# Substitutions in a minibinder against a clostridial DUF2493 protein

The target is a DUF2493 domain-containing protein from Clostridia.

Target sequence: MKLLIVGSRSIKEYELEKHIPCEVTMIITGGADGIDALAEQIADKKRISKLVLQPQYELYGRGAPLKRNEKMVELCDMALIVWDGHSRGTEYTLRYAERLGKKVVLVTV

Starting minibinder: GAEMAVKITMPPDNEEIFEELLEIMEELAEEVREENEDVDDYEIFMRARPRENDNGTIDFFVDIFPVLVPDEDEQ

Here is the predicted structure of the unmutated complex.
Amino acid sequence: MKLLIVGSRSIKEYELEKHIPCEVTMIITGGADGIDALAEQIADKKRISKLVLQPQYELYGRGAPLKRNEKMVELCDMALIVWDGHSRGTEYTLRYAERLGKKVVLVTV
Amino acid sequence: GAEMAVKITMPPDNEEIFEELLEIMEELAEEVREENEDVDDYEIFMRARPRENDNGTIDFFVDIFPVLVPDEDEQ
């Protein structure tokens, strides 16, 4: 199972381990600060494969971060989203995942 | 044209490492194909360059991009 972990850059500490099902074989994240960075650390600690997708500004210009998030949602089987209640990028990703019918665990902090 | 570049990091004790890598690369190739709907003259080129990290994990730097229909000596 591929788990997308994304969230607000403002959140520097959060105990992600509780939310990671045992059947997860790959963690997908965007390589940003905050929740993305914690996701990479947890993947390393738990010896889970990780896929990091960076924005491609040369291809998509200013829309690159949102396009990158769409690709990650499309690739995942499930999304864990940790949101500060304010960041628009995280909100967009949440709505896109819901639109595609992906299983979402939302944590607002 | 549209292309994709990702870093995939896998633990060294992953017994399905190449199967998992190929499966992901096929999904990424599908994404690139969809972004190049007018690419009848192109083939999808895929490359995974491995790098072993100090902690025993293996990075795969994956590039997926369209190329012109090649002759038989493609490099």
């Amino acid at each position: 199972m591929k788990l997308l972990i994304v969230g607000s850059r403002s959140i520097k500490e959060y105990e992600l381990e509780k939310h990671i099902p045992c059947e997860v074989t790959m963690i997908i994240t965007g390589g940003a600060d905050g929740i993305d960075a914690l996701a990479e650390q947890i993947a390393d600690k738990k010896r889970i494969s990780k896929l990091v997708l960076q924005p491609q500004y040369e291809l998509y210009g200013r829309g690159a971060p949102l396009k990158r998030n769409e690709k990650m949602v499309e690739l995942c089987d499930m999304a864990l989203i940790v949101w500060d209640g304010h960041s628009r990028g995280t909100e967009y990703t949440l709505r896109y995942a819901e639109r595609l019918g992906k299983k979402v665990v939302l944590v607002t902090v | 044209g549209a292309e994709m570049a990702v870093k995939i990091t896998m633990p060294p004790d992953n017994e399905e490492i190449f199967e998992e890598l190929l499966e992901i690369m096929e999904e990424l190739a599908e994404e690139v194909r969809e972004e190049n709907e007018d690419v009848d003259d192109y083939e999808i080129f895929m490359r995974a360059r491995p790098r072993e990290n100090d902690n025993g994990t293996i990075d795969f730097f994956v590039d997926i991009f369209p190329v012109l229909v090649p002759d038989e000596d493609e490099q």

All structures and binding outcomes here are computed predictions, not measurements.

## 1. Lys7Glu

Lys7Glu, in the binder's first strand, is predicted to be neutral. Lys7 pairs backbone to backbone with target Val52, whereas Glu7 has no lasting contact and the binder docks differently. Glutamate can make the same backbone bond, so the charge reversal presumably acts indirectly. The starting design remains the parent.

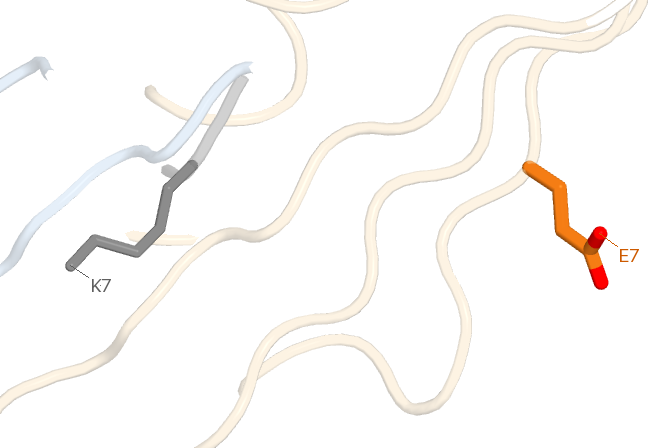
Lys7Glu in the new pose, with the old side chain gray and the new one orange; target residues, blue in these close-ups, are too distant to appear. Here and below, any dashes link polar atoms that lie close in one sampled model; the discussion ignores those that don't recur across predictions.

## 2. Ala5Met, Lys7Glu and Val62Ile

Together, Ala5Met, Lys7Glu and Val62Ile leave computed binding about level. The binder again sits differently, with first-strand positions 5 and 7 disengaged. In the third strand, where Val62 had no stable contact, Ile62 packs against target Leu51 and Leu53 and pairs with the backbone of Val52. One strand apparently stands in for another, and the parent is kept.

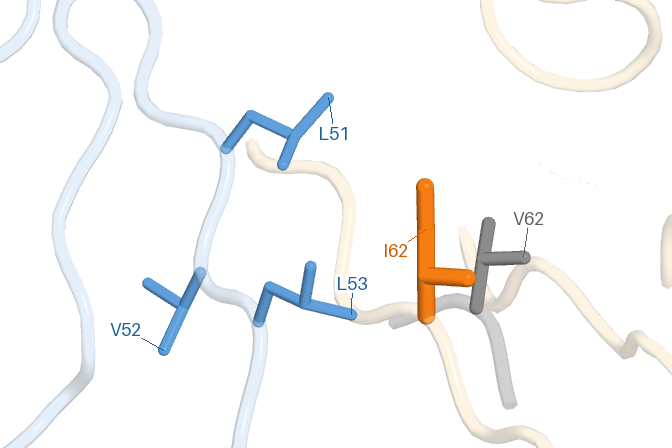
Val62Ile in the new pose, beside target Leu51, Val52 and Leu53.

## 3. Glu20Leu, Leu28Tyr and Glu31Gly

Predicted affinity falls with Glu20Leu, Leu28Tyr and Glu31Gly, all in the binder's first helix. In the parent, Glu20 rests on target Met26, Leu28 on Leu75, and Glu31 lies near the like-charged Glu74. The variant cannot be placed reliably. Tyrosine's bulk or glycine's flexibility could be responsible, but their effects cannot be separated.

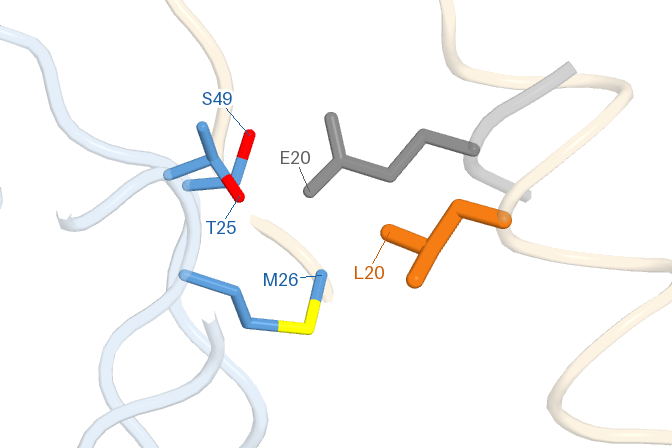
Glu20Leu overlaid on the parent's pose, near target Thr25, Met26 and Ser49.

## 4. Lys7Glu and Ile58Val

Lys7Glu with Ile58Val makes little difference to predicted binding, and neither is kept. Position 7 loses its bond to target Val52, while third-strand position 58, previously unengaged, makes backbone hydrogen bonds to target Ser49 and Lys50. All three Glu7 designs change pose, suggesting that this residue influences how the binder docks.

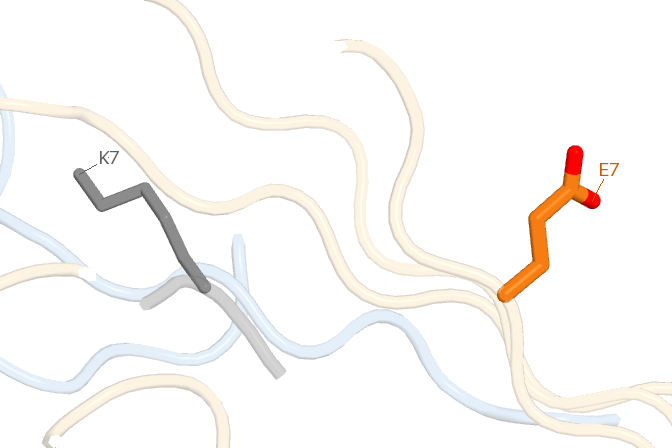
Lys7Glu in the new pose, with no target residue near enough to draw.

## 5. Ala5Met

Ala5Met alone is predicted to be neutral. Binder Ala5 grazes target Leu53 and Gln56, and the longer methionine only brushes Gln56, apparently finding nothing to fill. Elsewhere, binder Glu34 comes near the like-charged target Glu74. The parent stands.

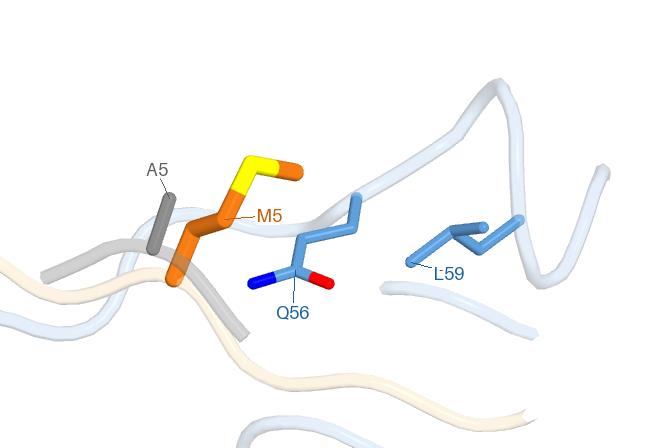
Ala5Met with target Gln56 and Leu59.

## 6. Glu27Pro

Glu27Pro is predicted to impair binding. Glu27, in the binder's first helix, forms a salt bridge with target Lys2, and the proline variant has no dependable docking position. Proline removes both the charge and a backbone NH needed for helical hydrogen bonding, and either loss could matter.

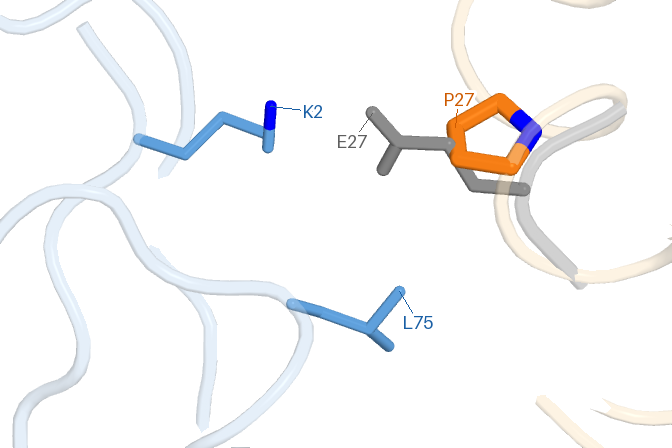
Glu27Pro with target Lys2 and Leu75.

## 7. Glu3Lys

Computed binding holds steady with Glu3Lys, which is not adopted. This first-strand residue trades a backbone hydrogen bond to target Gln56 for one to target Lys71. Neither bond uses the binder's side chain, which may explain why reversing its charge matters so little.

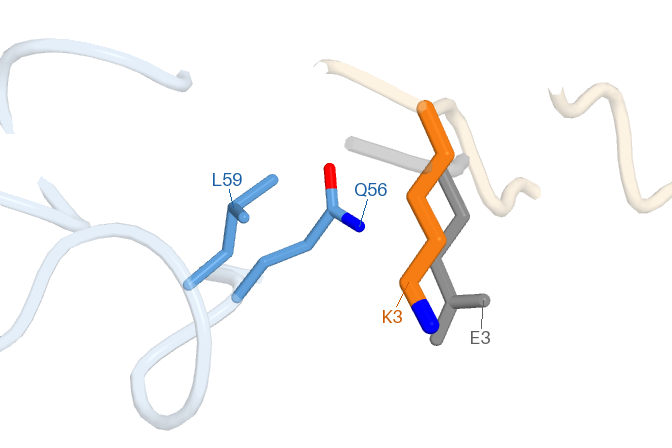
Glu3Lys with target Gln56 and Leu59.

## 8. Ala2Ser, Glu27Ala and Glu31Pro

The combination of Ala2Ser, Glu27Ala and Glu31Pro is predicted to be deleterious. No convincing complex emerges. Binder Ala2, in a loop, has no regular contact to lose, but Ala27 cannot form the salt bridge to target Lys2. Pro31 removes a charge near target Glu74 at the risk of breaking the helix. As in design 6, the lost bridge is confounded with a proline.

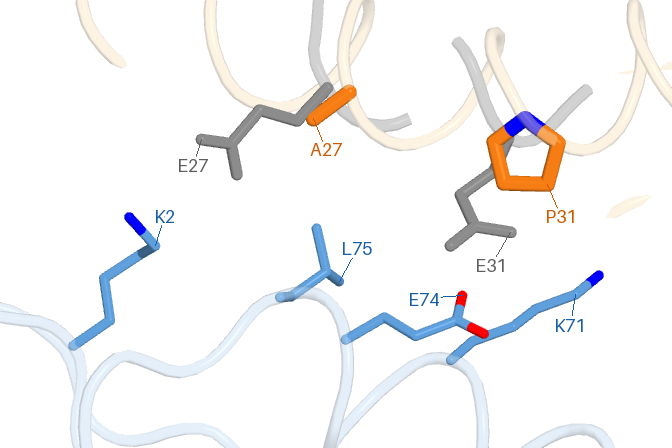
Glu27Ala and Glu31Pro with target Lys2, Lys71, Glu74 and Leu75.

## 9. Met4Arg

With Met4Arg, computed binding goes down. Met4, on the binder's first strand, packs against target Lys71, whereas the arginine variant's placement is uncertain. A positive charge probably suits this spot poorly, beside a lysine and near the hydrophobic target Leu53.

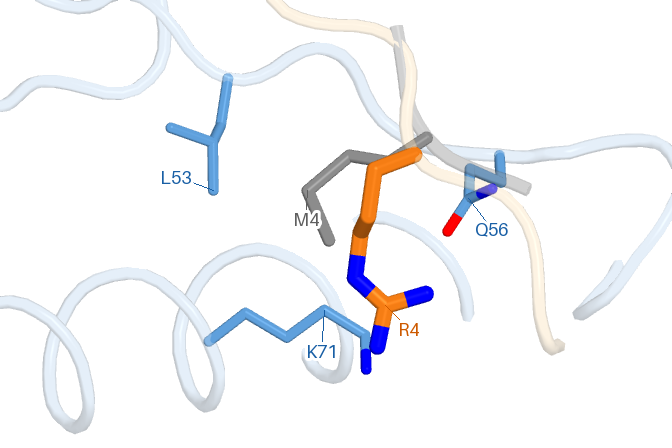
Met4Arg with target Leu53, Gln56 and Lys71.

## 10. Val6Ala and Ile24Val

Val6Ala and Ile24Val together are predicted to improve binding. On the binder's first strand, Ala6 still packs against target Leu53. On its helix, Val24 keeps target Met26 and Leu51 but no longer reaches Lys2. Binder Ala5 gains a backbone pairing with target Gln54, and binder Glu31 now rests on Leu75. The smaller side chains may let the binder settle closer, though neither can be credited alone. This design becomes the parent.

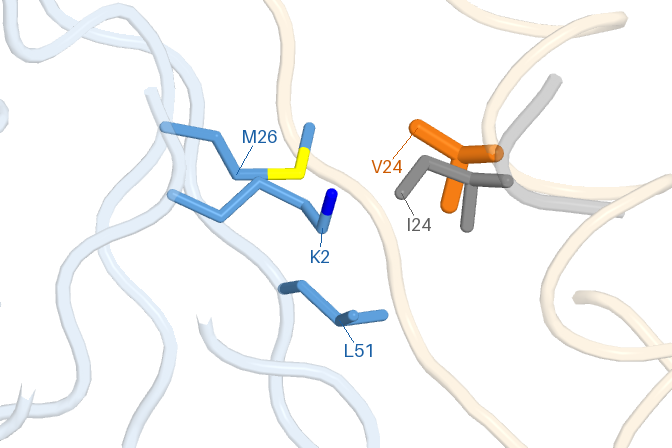
Ile24Val with target Lys2, Met26 and Leu51.

## 11. Glu20Ile and Leu28Phe

Predicted affinity drops when Glu20Ile and Leu28Phe enter the first helix. Ile20 keeps target Met26 but cannot make glutamate's hydrogen bond to Ser49, and Phe28 lies on target Lys71 instead of Leu75. The binder shifts: its Glu3 gains contacts with target Gln56, Tyr57 and Glu58, while Met4 leaves Lys71 and Pro11 leaves Arg47 and Ser49. Like design 3, this one pairs a hydrophobic residue 20 with an aromatic residue 28, so either could be the cause.

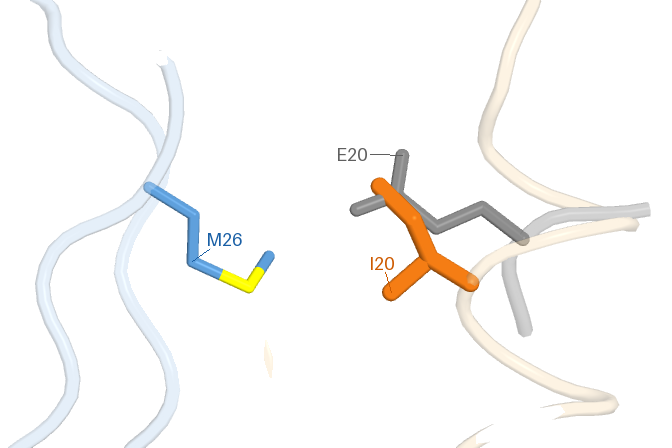
Glu20Ile in the shifted pose, beside target Met26.

## 12. Ala5Met

On this parent, Ala5Met leaves predicted affinity essentially unchanged. Met5 packs against target Gln56, but alanine's backbone pairing with Gln54 is gone. Binder Met4 gains target Leu53, and binder Glu35 forms a salt bridge with target Lys67. Gains and loss may cancel, and the parent is retained.

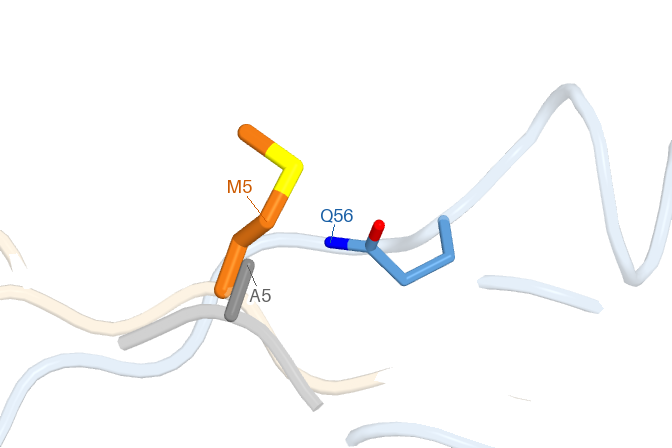
Ala5Met with target Gln56.

## 13. Asp13Glu

Asp13Glu, in the loop after the binder's first strand, is predicted to be neutral and is set aside. The longer acid keeps the salt bridge to target Arg47 and adds packing against it. Meanwhile, binder Glu20 loses its hydrogen bond to target Ser49 and binder Glu31 its packing on Leu75, perhaps offsetting the gain.

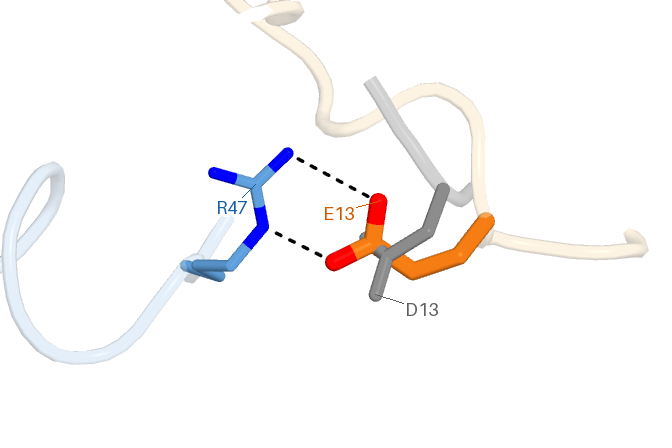
Asp13Glu with target Arg47.

## 14. Met10Phe

Computed binding goes up with Met10Phe. Late in the binder's first strand, methionine only skims target Ser49, whereas phenylalanine packs against it. The broad, rigid ring plausibly covers this small residue better. Binder Glu20 loses its hydrogen bond to Ser49, so that bond appears dispensable. Phe10 is carried forward.

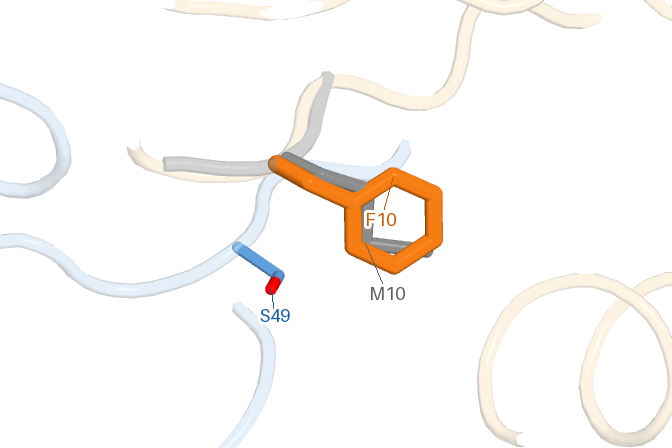
Met10Phe with target Ser49.

## 15. Glu31Gln

Glu31Gln is predicted to be beneficial. Glu31, in the binder's helix, packs on target Leu75 but puts a negative charge beside target Glu74. Glutamine is similar in size, uncharged and able to donate hydrogen bonds. It bonds to Glu74 and the backbone of target Lys71, and packs against both Lys71 and Leu75.

Turning repulsion into hydrogen bonding probably outweighs two losses: binder Glu3's backbone bond to Lys71 and binder Leu28's contact with target Leu51. Glycine and proline, tried here only alongside other substitutions, also remove the charge but offer no such side chain. The Gln31 design is the new parent.

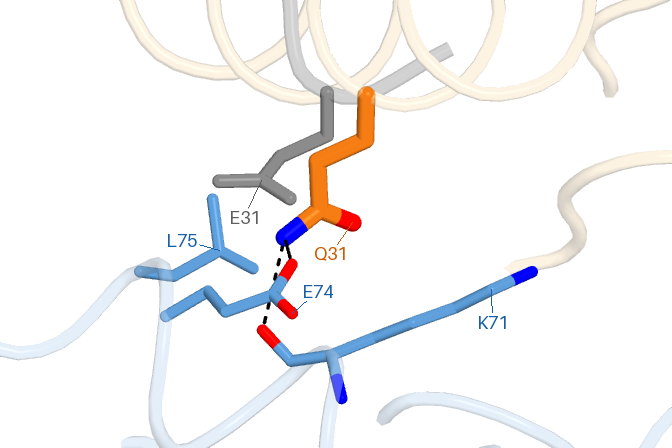
Glu31Gln with target Lys71, Glu74 and Leu75.

## 16. Ala5Met

Added to the Gln31 parent, Ala5Met has no appreciable effect on computed binding. Met5 keeps the backbone pairing with target Gln54 but loses alanine's packing against it. Contact with target Leu53 passes from binder Met4 to Ala6, which looks like an even exchange. The parent is unchanged.

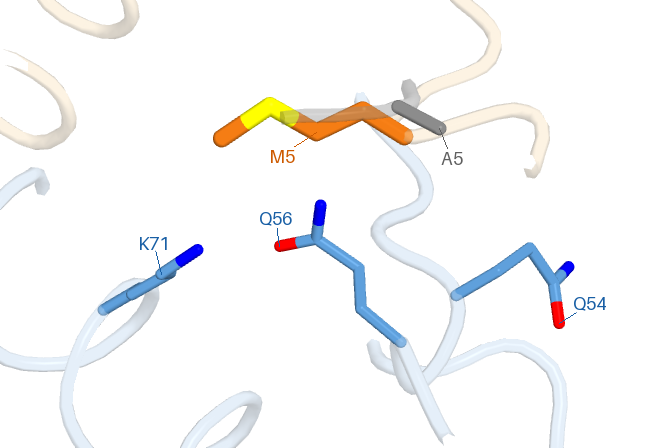
Ala5Met with target Gln54, Gln56 and Lys71.

## 17. Asn36His

Predicted affinity stays about the same with Asn36His. At this position, late in the binder's first helix, neither side chain makes a persistent target contact, which fits the outcome. The parent stays in place.

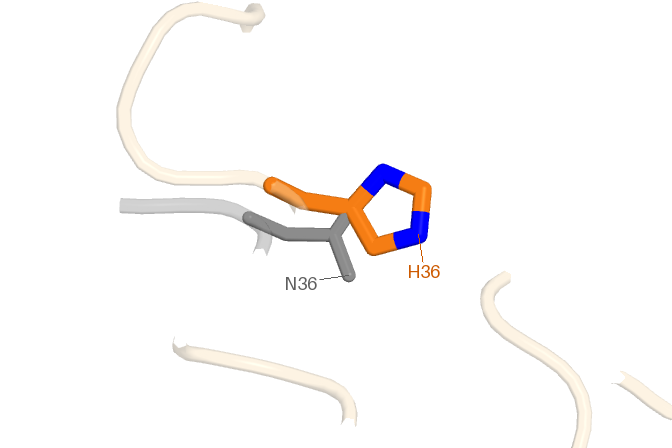
Asn36His, with no target residue within drawing distance.

## 18. Glu3Leu, Ala5Met and Asn36His

Predicted affinity rises with Glu3Leu, Ala5Met and Asn36His combined. Binder Glu3 packs on target Leu59, while Leu3 only lightly touches Gln56, Leu59 and Lys71. Met5 keeps both backbone pairing and packing with target Gln54 and adds Gln56. His36 brushes target Tyr60, against which binder Glu35 now packs. Binder Asp13 loses its salt bridge to target Arg47, and binder Glu34 no longer sits near the like-charged Glu74.

Ala5Met and Asn36His are each neutral on this parent, which points to Leu3 or a joint effect. Leu3 is never tested alone, and its slight contacts do not explain the gain. All three substitutions are kept.

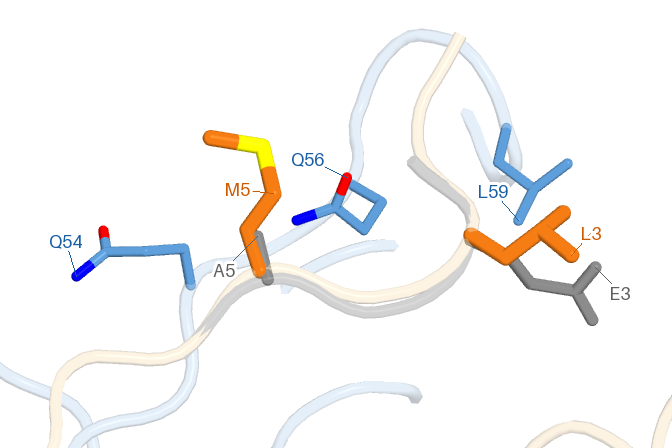
Ala5Met and Glu3Leu with target Gln54, Gln56 and Leu59.

## The resulting design

Design 18 is the best overall, with a confidently modelled interface and far better predicted binding than the start. It carries Glu3Leu, Ala5Met, Val6Ala, Met10Phe, Ile24Val, Glu31Gln and Asn36His.

Final sequence: GALMMAKITFPPDNEEIFEELLEVMEELAEQVREEHEDVDDYEIFMRARPRENDNGTIDFFVDIFPVLVPDEDEQ

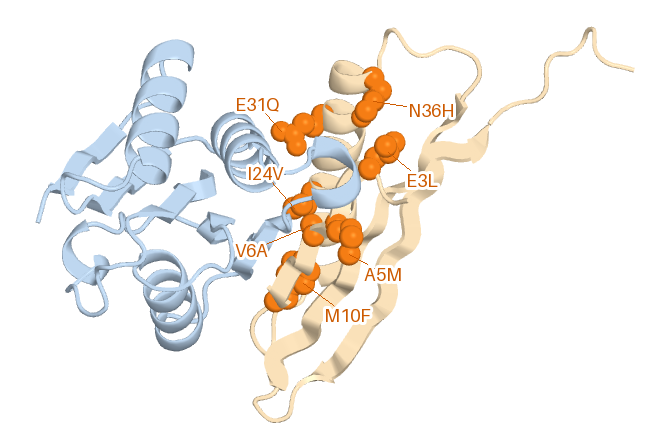
The final complex, with the target pale blue, the binder pale orange and side chains that differ from the start as orange spheres.

## What the predictions favor

The predictions favor a binder strand paired along the target's, with positions 5, 7 and 9 bonding to the backbones of target Gln54, Val52 and Lys50. Nonpolar side chains flank this pairing: binder Met4 on target Leu53, Ile8 on Leu51, the Phe10 ring on Ser49, and Pro11 on Arg47 and Ser49. Alanine suffices at position 6.

The binder's helix supplies the other half of the interface. Modest aliphatic residues fit at 24, against target Met26 and Leu51, and at 28, against Leu75. Glu27 pairs with target Lys2, and Glu35 with Tyr60 and Lys71. Position 31 favors a neutral hydrogen-bond donor facing target Lys71 and Glu74. Gln31 and Phe10 are the two gains traceable to single substitutions.

The models argue against arginine at binder position 4, an acid at 31 and proline within the helix. Hydrophobic residues at 20 combined with aromatics at 28 also fare poorly, and glutamate at 7 accompanies a change of pose without predicted benefit.